The target is a TIGR03086 family protein from Acidimicrobiia.

Target sequence: MAEAERSPADDAIAAMALFGEVLSQVDDSHLELETPCPGWDVETLISHVVLGDASVPLLFAGTPLDGKEPVDRSILGKNPMATWRGTALAAIEAFRAPGAMDQEVPHPSGDRPGSVVAKFRLVDVLAHTWDLATAASIPFEIPDDLADAALDFLFPMVDQLRESEYFGDAVEPAEGASAGERFLALVGRQV

Starting minibinder sequence: SLIEKLKKLLRKKQKKFGDEELARILAILKVIVRYRGEFTDEEFEEAVKQILKIFEKFRKRRRR

Computed backbone of the complex, before any changes:
Amino acid sequence: MAEAERSPADDAIAAMALFGEVLSQVDDSHLELETPCPGWDVETLISHVVLGDASVPLLFAGTPLDGKEPVDRSILGKNPMATWRGTALAAIEAFRAPGAMDQEVPHPSGDRPGSVVAKFRLVDVLAHTWDLATAASIPFEIPDDLADAALDFLFPMVDQLRESEYFGDAVEPAEGASAGERFLALVGRQV
Amino acid sequence: SLIEKLKKLLRKKQKKFGDEELARILAILKVIVRYRGEFTDEEFEEAVKQILKIFEKFRKRRRR
Repeated sequence: MAEAERSPADDAIAAMALFGEVLSQVDDSHLELETPCPGWDVETLISHVVLGDASVPLLFAGTPLDGKEPVDRSILGKNPMATWRGTALAAIEAFRAPGAMDQEVPHPSGDRPGSVVAKFRLVDVLAHTWDLATAASIPFEIPDDLADAALDFLFPMVDQLRESEYFGDAVEPAEGASAGERFLALVGRQV
Repeated sequence: SLIEKLKKLLRKKQKKFGDEELARILAILKVIVRYRGEFTDEEFEEAVKQILKIFEKFRKRRRR
């Protein structure tokens, strides 16, 4: 029964680990490839994920952030993996701090408990792990348990997602679609 | 010690950051130091450099 009680922090950290696994297979030849995110090459996508991870410890420290800064490819430096690892570890430590899931933080969407920050990280990182793998032609399938957790979080917000175009327009999943395929369809990815 | 070197680096940058910002940055960098074994020397130097650049970017965003 321990696995049935995964916290939002555990889910976010698992998604970050998957991103790291895919990123470890990316080299300089991939950086200018197009991703499923319109207008984003691989380097831009990685920069977005890194900035999202870096925002986590700042939010838990009480720093209000606007969440709409344009993606800045220059922040990756000469070694995207090293930069990602540093910010990912900082985010992981913030999520694991005692009481983090109940701590109120100044998230761009309003004051939120840390559990909501973790759920936003799960969704963003999980979707962009698939985007990265797709762009770089690296085999990757979204684990069902993480997809289910993401769907549970997103489903009550589905009308808001369509209005905001946050992930693009949702698409219809195929009959018999896996949880991962349903998640990707909900966030506007064609599988 | 590596932490003492980081404190010296941060003291040199004190004019760019307020005292609370420096404390937050140091706390985050101490996490990276705890995981020093996950990095080569070159990777560690690059990670610290880019993390400081990222925090400066976030500082400018707050002021807008």

Every structure and binding outcome described here is computed, and none has been measured.

The first design makes the binder mutations I28F and F39L, and is expected to be a much weaker binder than the parent sequence, meaning the best design so far. In the parent, I28 on the second helix rests against target P57, and F39 in the following loop lies against target R85 and L89. The variant has no reliable docked position. Crowding at 28 and a loss of aromatic surface at 39 are both possible causes, and neither mutation is kept.

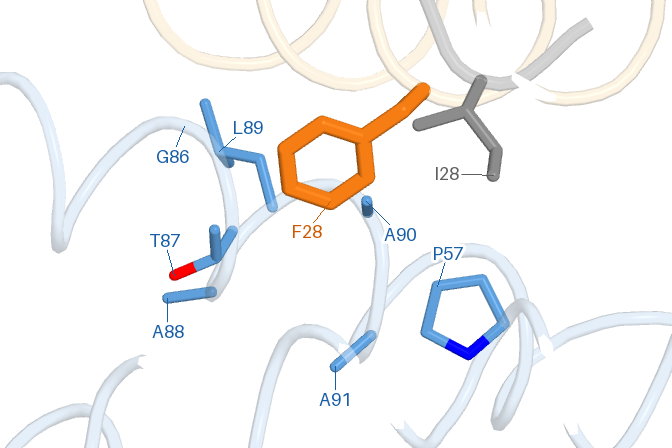
I28F laid onto the parent's pose near target P57, G86 and A90, with the old side chain gray, the new one orange and target residues blue. Only one of the repeated predictions is pictured each time, with dashes for its possible hydrogen bonds; the discussion ignores those that don't recur across predictions.

E38K together with K57R is predicted to impair binding severely. Binder E38 only grazes target R85, while K57 on the third helix forms a salt bridge with target D72 and leans on I75. No convincing complex emerges from the variant. Arginine preserves the charge at 57, so suspicion falls partly on a lysine placed near target R85, but the pair cannot be separated. Both are dropped.

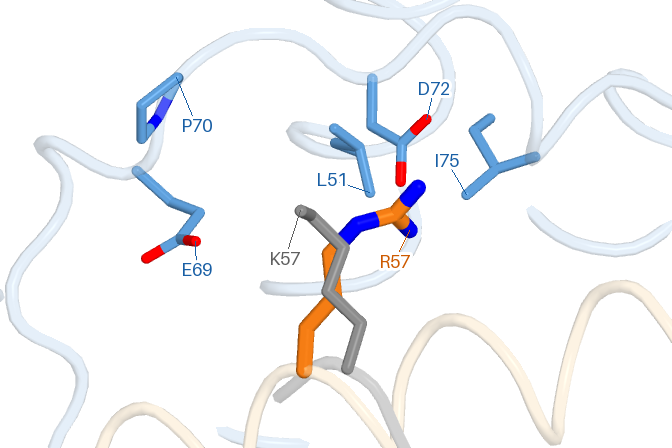
K57R laid onto the parent's pose beside target P70, D72 and I75.

With E38L alone, computed binding goes up. At the end of the binder's second helix, the glutamate's marginal contact with target R85 gives way to leucine packing against target L89. A nonpolar contact seems to be worth more here than a charge that forms no salt bridge. L38 enters the parent sequence.

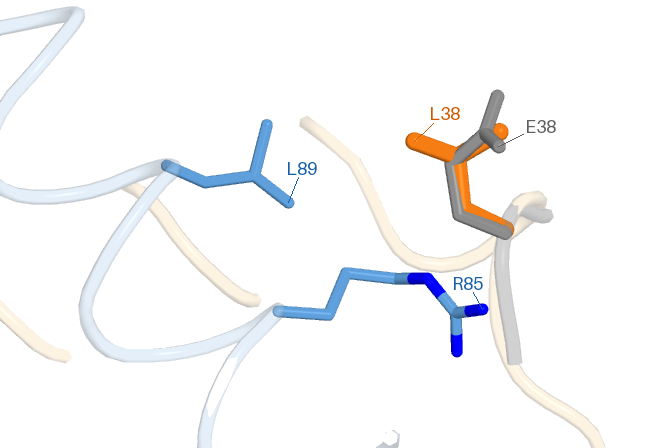
E38L with target R85 and L89.

The next design, Y35V with R61N, is predicted to diminish binding greatly. Binder Y35 covers target L89 and hydrogen bonds to E93. Binder R61 pairs with target D66, hydrogen bonds to the K68 backbone and lies along E69 and P70. Valine has no hydroxyl and asparagine no charge, so anchors at both ends of the interface are probably weakened at once. The variant cannot be placed with confidence and is set aside.

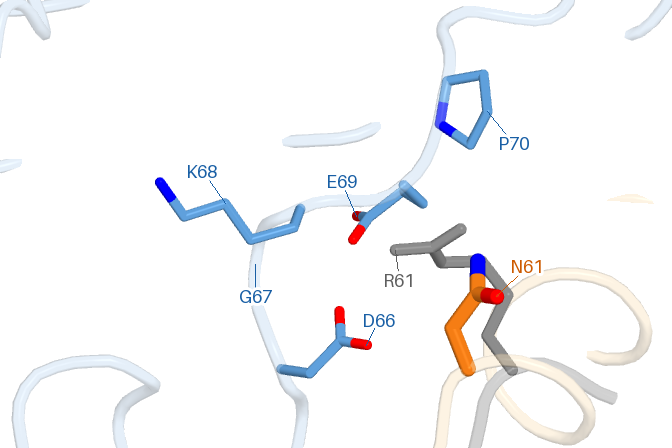
R61N beside the target loop from D66 to P70.

Combining F58L and R62I is predicted to improve binding. On the binder's third helix, leucine keeps the phenylalanine's contacts with target L51, A54 and L58 while giving up S55, L65 and E69. Binder I62 retains target T63 and adds P64. New backbone hydrogen bonds also appear, joining binder R61 to target D66 and binder R63 to target P64. The binder's tail may settle more closely along this target loop, though either mutation could be responsible. Both are carried forward.

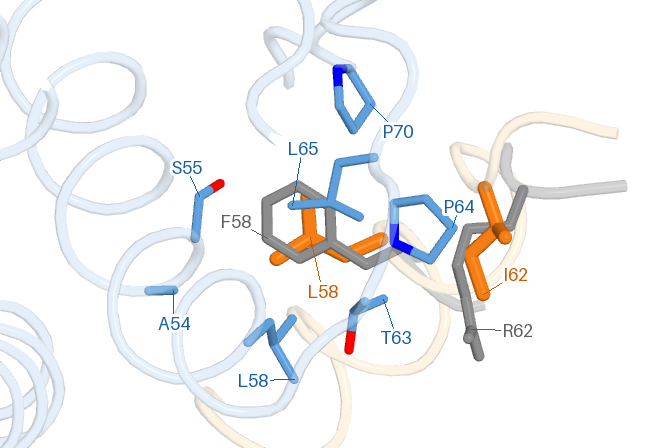
F58L and R62I with target A54, L58, T63, P64 and L65.

A design bearing F39M and A47S is far inferior by the computed score. Methionine fails to hold the phenylalanine's contacts with target R85 and L89. Serine, on the third helix, replaces the alanine's packing on target A82 with a hydrogen bond to that residue's backbone, and binder I51 loses target G86. The new bond apparently does not repay the lost packing, so the parent stands.

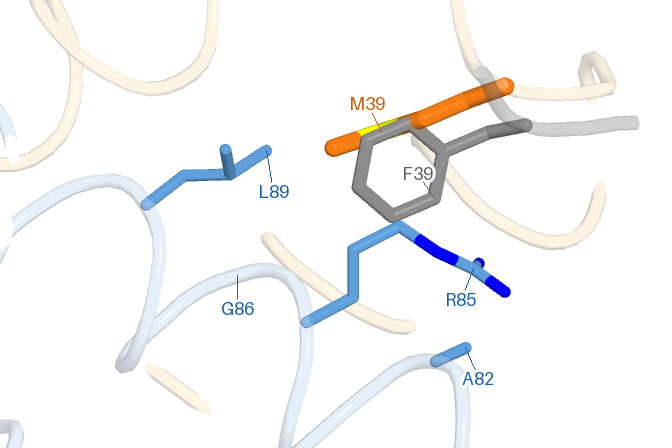
F39M near target R85, G86 and L89.

Computed binding goes down sharply with I28S and L58G. These binder positions supply nonpolar contacts, I28 to target P57 and L58 to target L51, A54 and L58. Serine and glycine remove most of that surface, and glycine also tends to destabilize a helix. Either effect could explain why no dependable pose remains. The design is discarded.

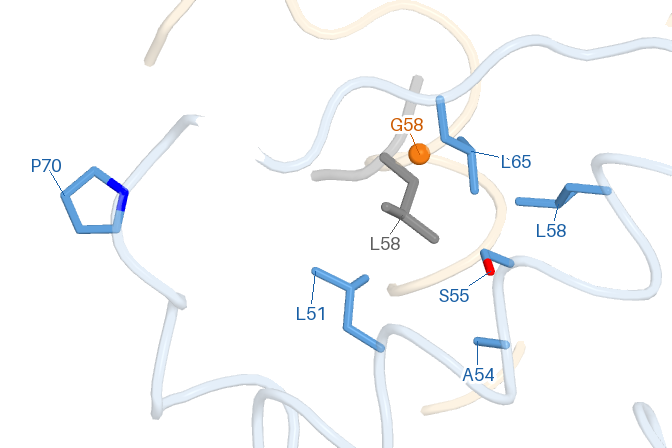
L58G with target L51, A54 and L58.

The combination R24K, A47R, F55Q and I62V is expected to be a far weaker binder. In the parent, R24 touches target A61, A47 touches A82, F55 meets target L58, and I62 lies on T63 and P64. The variant yields no trustworthy complex. A bulky arginine in an alanine's place and a polar glutamine facing a leucine are plausible liabilities, but neither is tested alone. None of these mutations is retained.

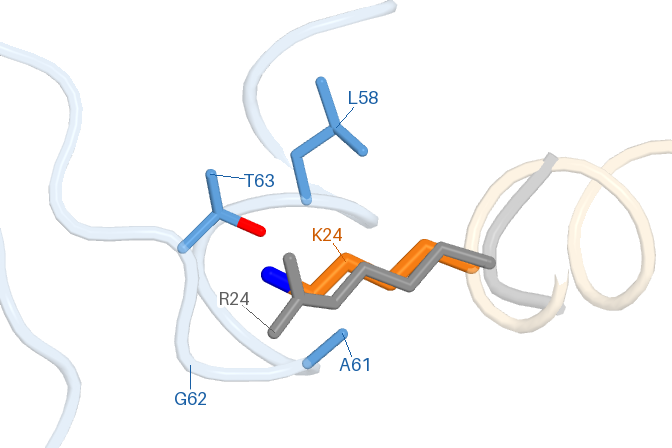
R24K laid onto the parent's pose near target L58, A61 and T63.

R34E, E43Q, F55Q and R63E are together predicted to impair binding greatly. Binder R34 and E43 form salt bridges with target E93 and R85, respectively, and the mutations reverse one charge and neutralize the other. Binder F55 again loses its ring beside target L58, and a glutamate replaces R63, which lies against target P64 and the acidic D66. Poor charge matching is a reasonable inference, although the docking is too uncertain to show it. The parent is unchanged.

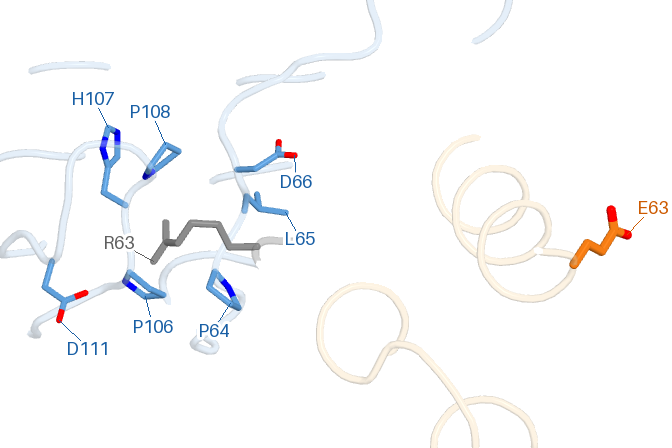
R63E laid onto the parent's pose near target P64, D66 and H107.

The set A27L, I32V, R61H and R63K is predicted to boost binding. Binder A27 has no persistent contact, whereas leucine reaches from the second helix to target P57, L58 and A61. V32 still sits on target G86, and binder I28 and V31 gain contact with target A90. In the tail, H61 keeps the backbone hydrogen bond to target D66 and adds another bond to that residue, while K63 keeps its backbone bond to P64. The added nonpolar coverage is an attractive explanation, but the credit belongs to the group, all of which joins the parent sequence.

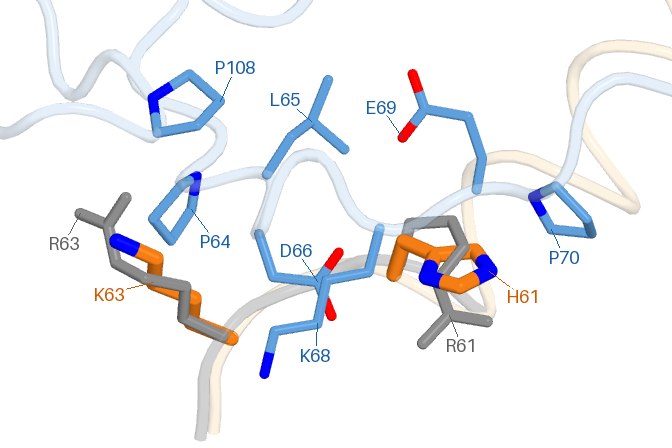
R61H and R63K along target P64, L65, D66 and K68.

On its own, I62L is predicted to diminish binding. The binder's isoleucine packs against target T63 and P64, but leucine merely brushes these residues and L65. Binder L27 also loses target L58. Because the two side chains are isomers, shape is the likely issue, with branching close to the backbone fitting this loop better. I62 stays.

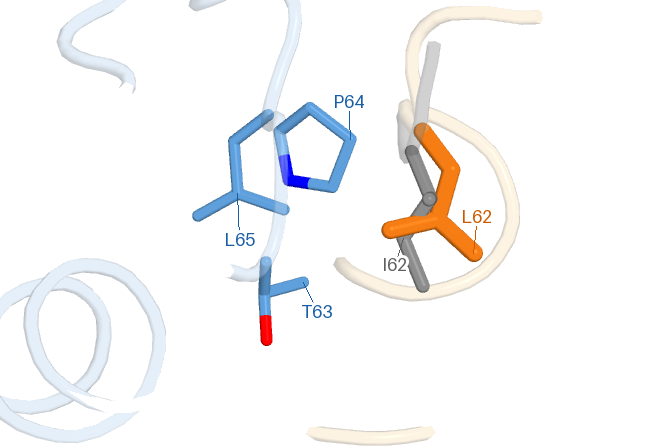
I62L beside target T63, P64 and L65.

For F39L, Q50N, K57I and H61E, computed binding falls steeply. Binder L39 does not maintain contact with target R85 or L89. N50 hydrogen bonds to target T83 and the L76 backbone but loses much of the glutamine's packing. I57 touches target L51 at the cost of the D72 salt bridge, and E61 brings a negative charge close to target D66. Several losses probably add up, and the design is not kept.

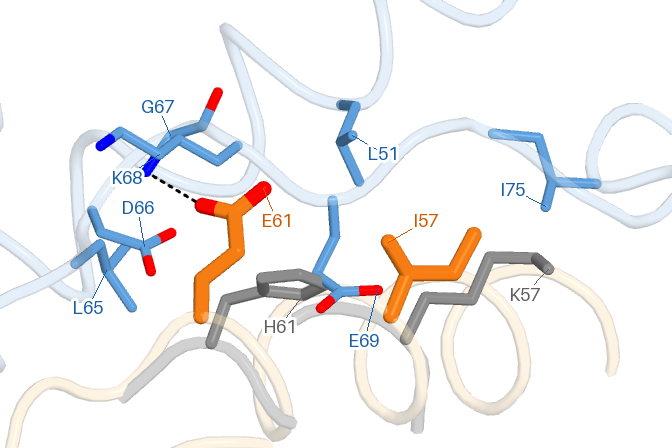
H61E and K57I with target L51, D66, E69 and I75.

The design with R24S, V31Y, Y35K and E43F is expected to be a much weaker binder. In the parent, R24 rests on target L58, V31 fits against L89, A90 and E93, Y35 bridges L89 and E93, and E43 pairs with R85. The variant has no well-defined binding position. Tyrosine may be too large for the valine's site, while the other mutations remove the groups that make existing contacts. All are rejected.

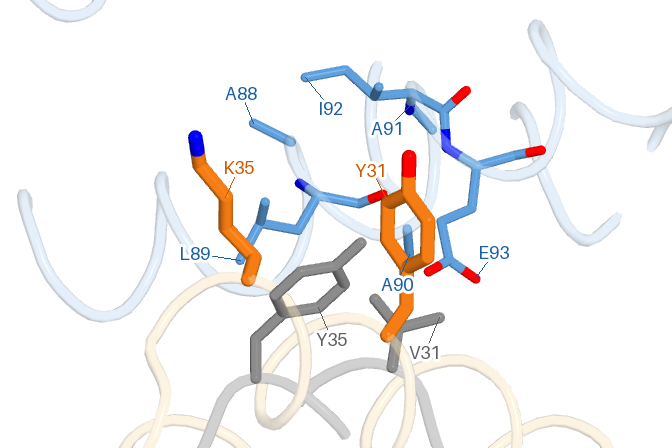
V31Y and Y35K laid onto the parent's pose near target L89, A90 and E93.

A lone I51F mutation is predicted to impair binding severely. The isoleucine on the binder's third helix packs against target G86, and phenylalanine makes no lasting target contact. Binder L27 also comes away from target P57, L58 and A61. A glycine lets a partner helix approach closely, so the larger ring probably disturbs the fit well beyond its own position. I51 is retained.

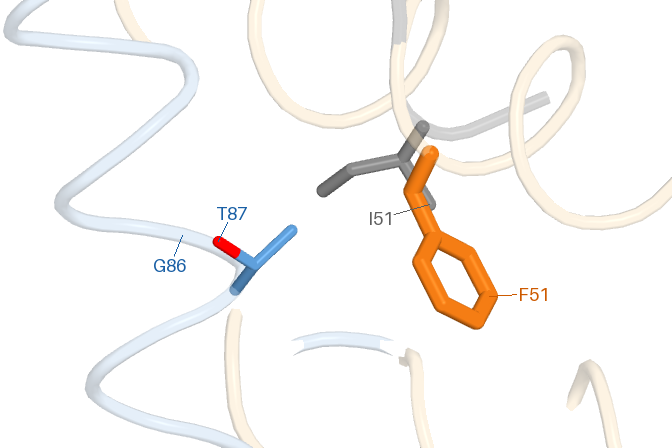
I51F facing target G86 and T87.

I28L paired with E43D proves far inferior by the computed score. Binder L28 keeps target P57 and gains L58, but lets go of A54 and A90, and neighboring L27 loses target L58 and A61. The shorter D43 hydrogen bonds to target N79 instead of forming the salt bridge with R85. Both mutations are chemically conservative, yet their altered shape and reach seem to matter. The parent carries on without them.

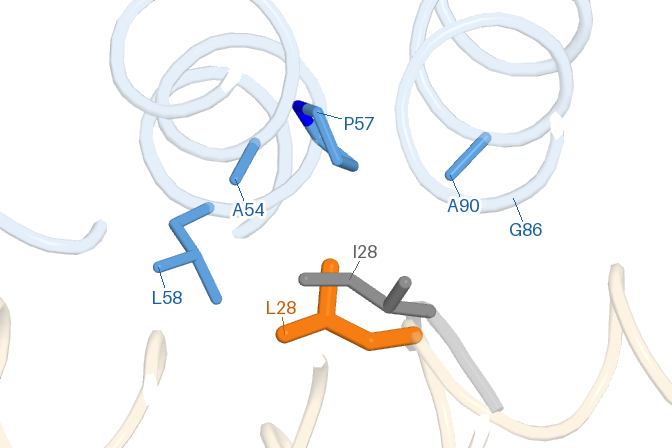
I28L among target A54, P57, L58 and A90.

K13L with I28Y is predicted to improve binding. Position 13, on the binder's first helix, has no sustained target contact with either side chain. Y28 preserves the isoleucine's packing on target A54, P57 and A90, adds L58, and hydrogen bonds to the A54 backbone. A few contacts elsewhere lapse, including binder V32 with target G86. The tyrosine is the likelier contributor, and its fit suggests that ring size alone does not explain the earlier result with I28F and F39L. Both mutations enter the parent sequence.

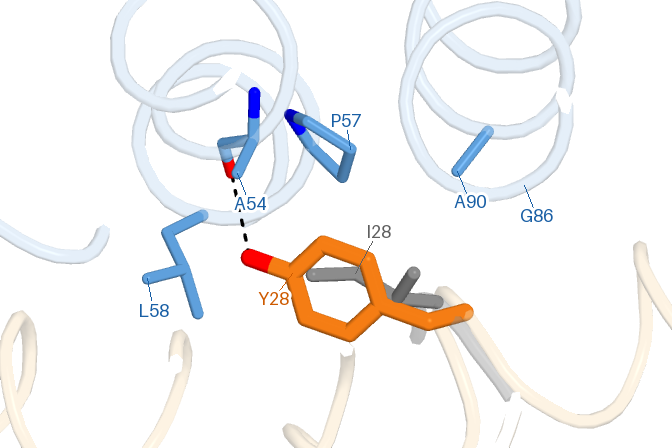
I28Y among target A54, P57, L58 and A90.

With G18T and Y28I, computed binding goes down. Binder position 18 lies in a loop and stays clear of the target before and after. Restoring isoleucine at 28 removes the hydrogen bond to target A54 and the packing on target L58, although binder V32 regains target G86. Since L13 is still present, the result supports a role for the tyrosine, but an indirect effect of G18T cannot be excluded. Neither mutation is adopted.

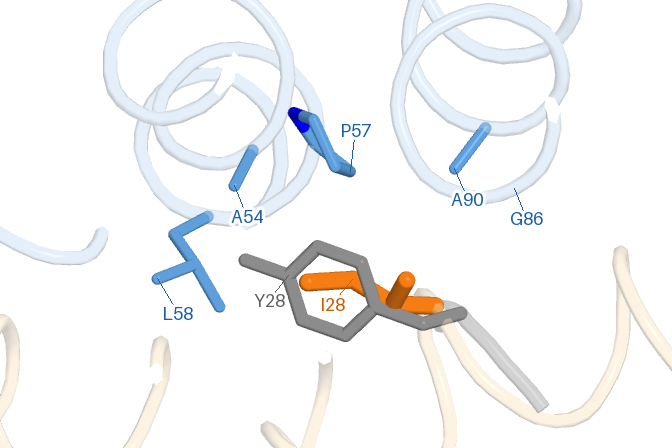
Y28I with target A54, P57, L58 and A90.

The best design overall carries K13L, A27L, I28Y, I32V, E38L, F58L, R61H, R62I and R63K. It is expected to be a much stronger binder than the starting sequence, and its interface is modelled with confidence.

Final sequence: SLIEKLKKLLRKLQKKFGDEELARILLYLKVVVRYRGLFTDEEFEEAVKQILKIFEKLRKHIKR

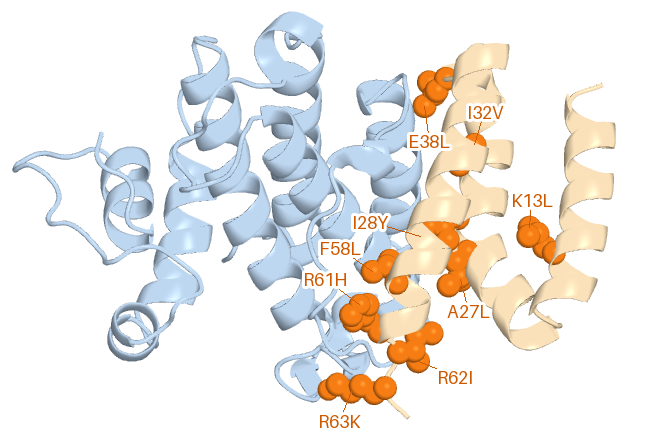
The whole final complex, with the target pale blue, the binder pale orange and side chains that differ from the start as orange spheres.

For this target, the predictions favor a closely fitted nonpolar center supplied by the binder's second and third helices. Binder L27, Y28 and L58 cover the patch formed by target L51, A54, P57, L58 and A61, with the tyrosine also bonding to the backbone. Compact, branched side chains at binder 31 and 51 suit target A90 and G86, while aromatic Y35 and F39 cover target L89. Leucine is preferred to glutamate at binder 38, although its own contact is not evident in the final model.

Around this center, the favored designs match the target's charges, with binder R34 against E93, K57 against D72 and glutamate at 43 near R85. Binder Q50 lies along target L76, G77 and T83. In the tail, H61 and K63 make backbone hydrogen bonds with target D66 and P64, with isoleucine preferred to leucine between them.

The clearest substitutions to avoid, each tested alone, are phenylalanine at binder 51 and leucine at 62. Evidence from combined mutations also argues against replacing F39 or Y35, stripping the side chains at 28 and 58, breaking the salt bridges, or placing acidic residues near target D66 and E93.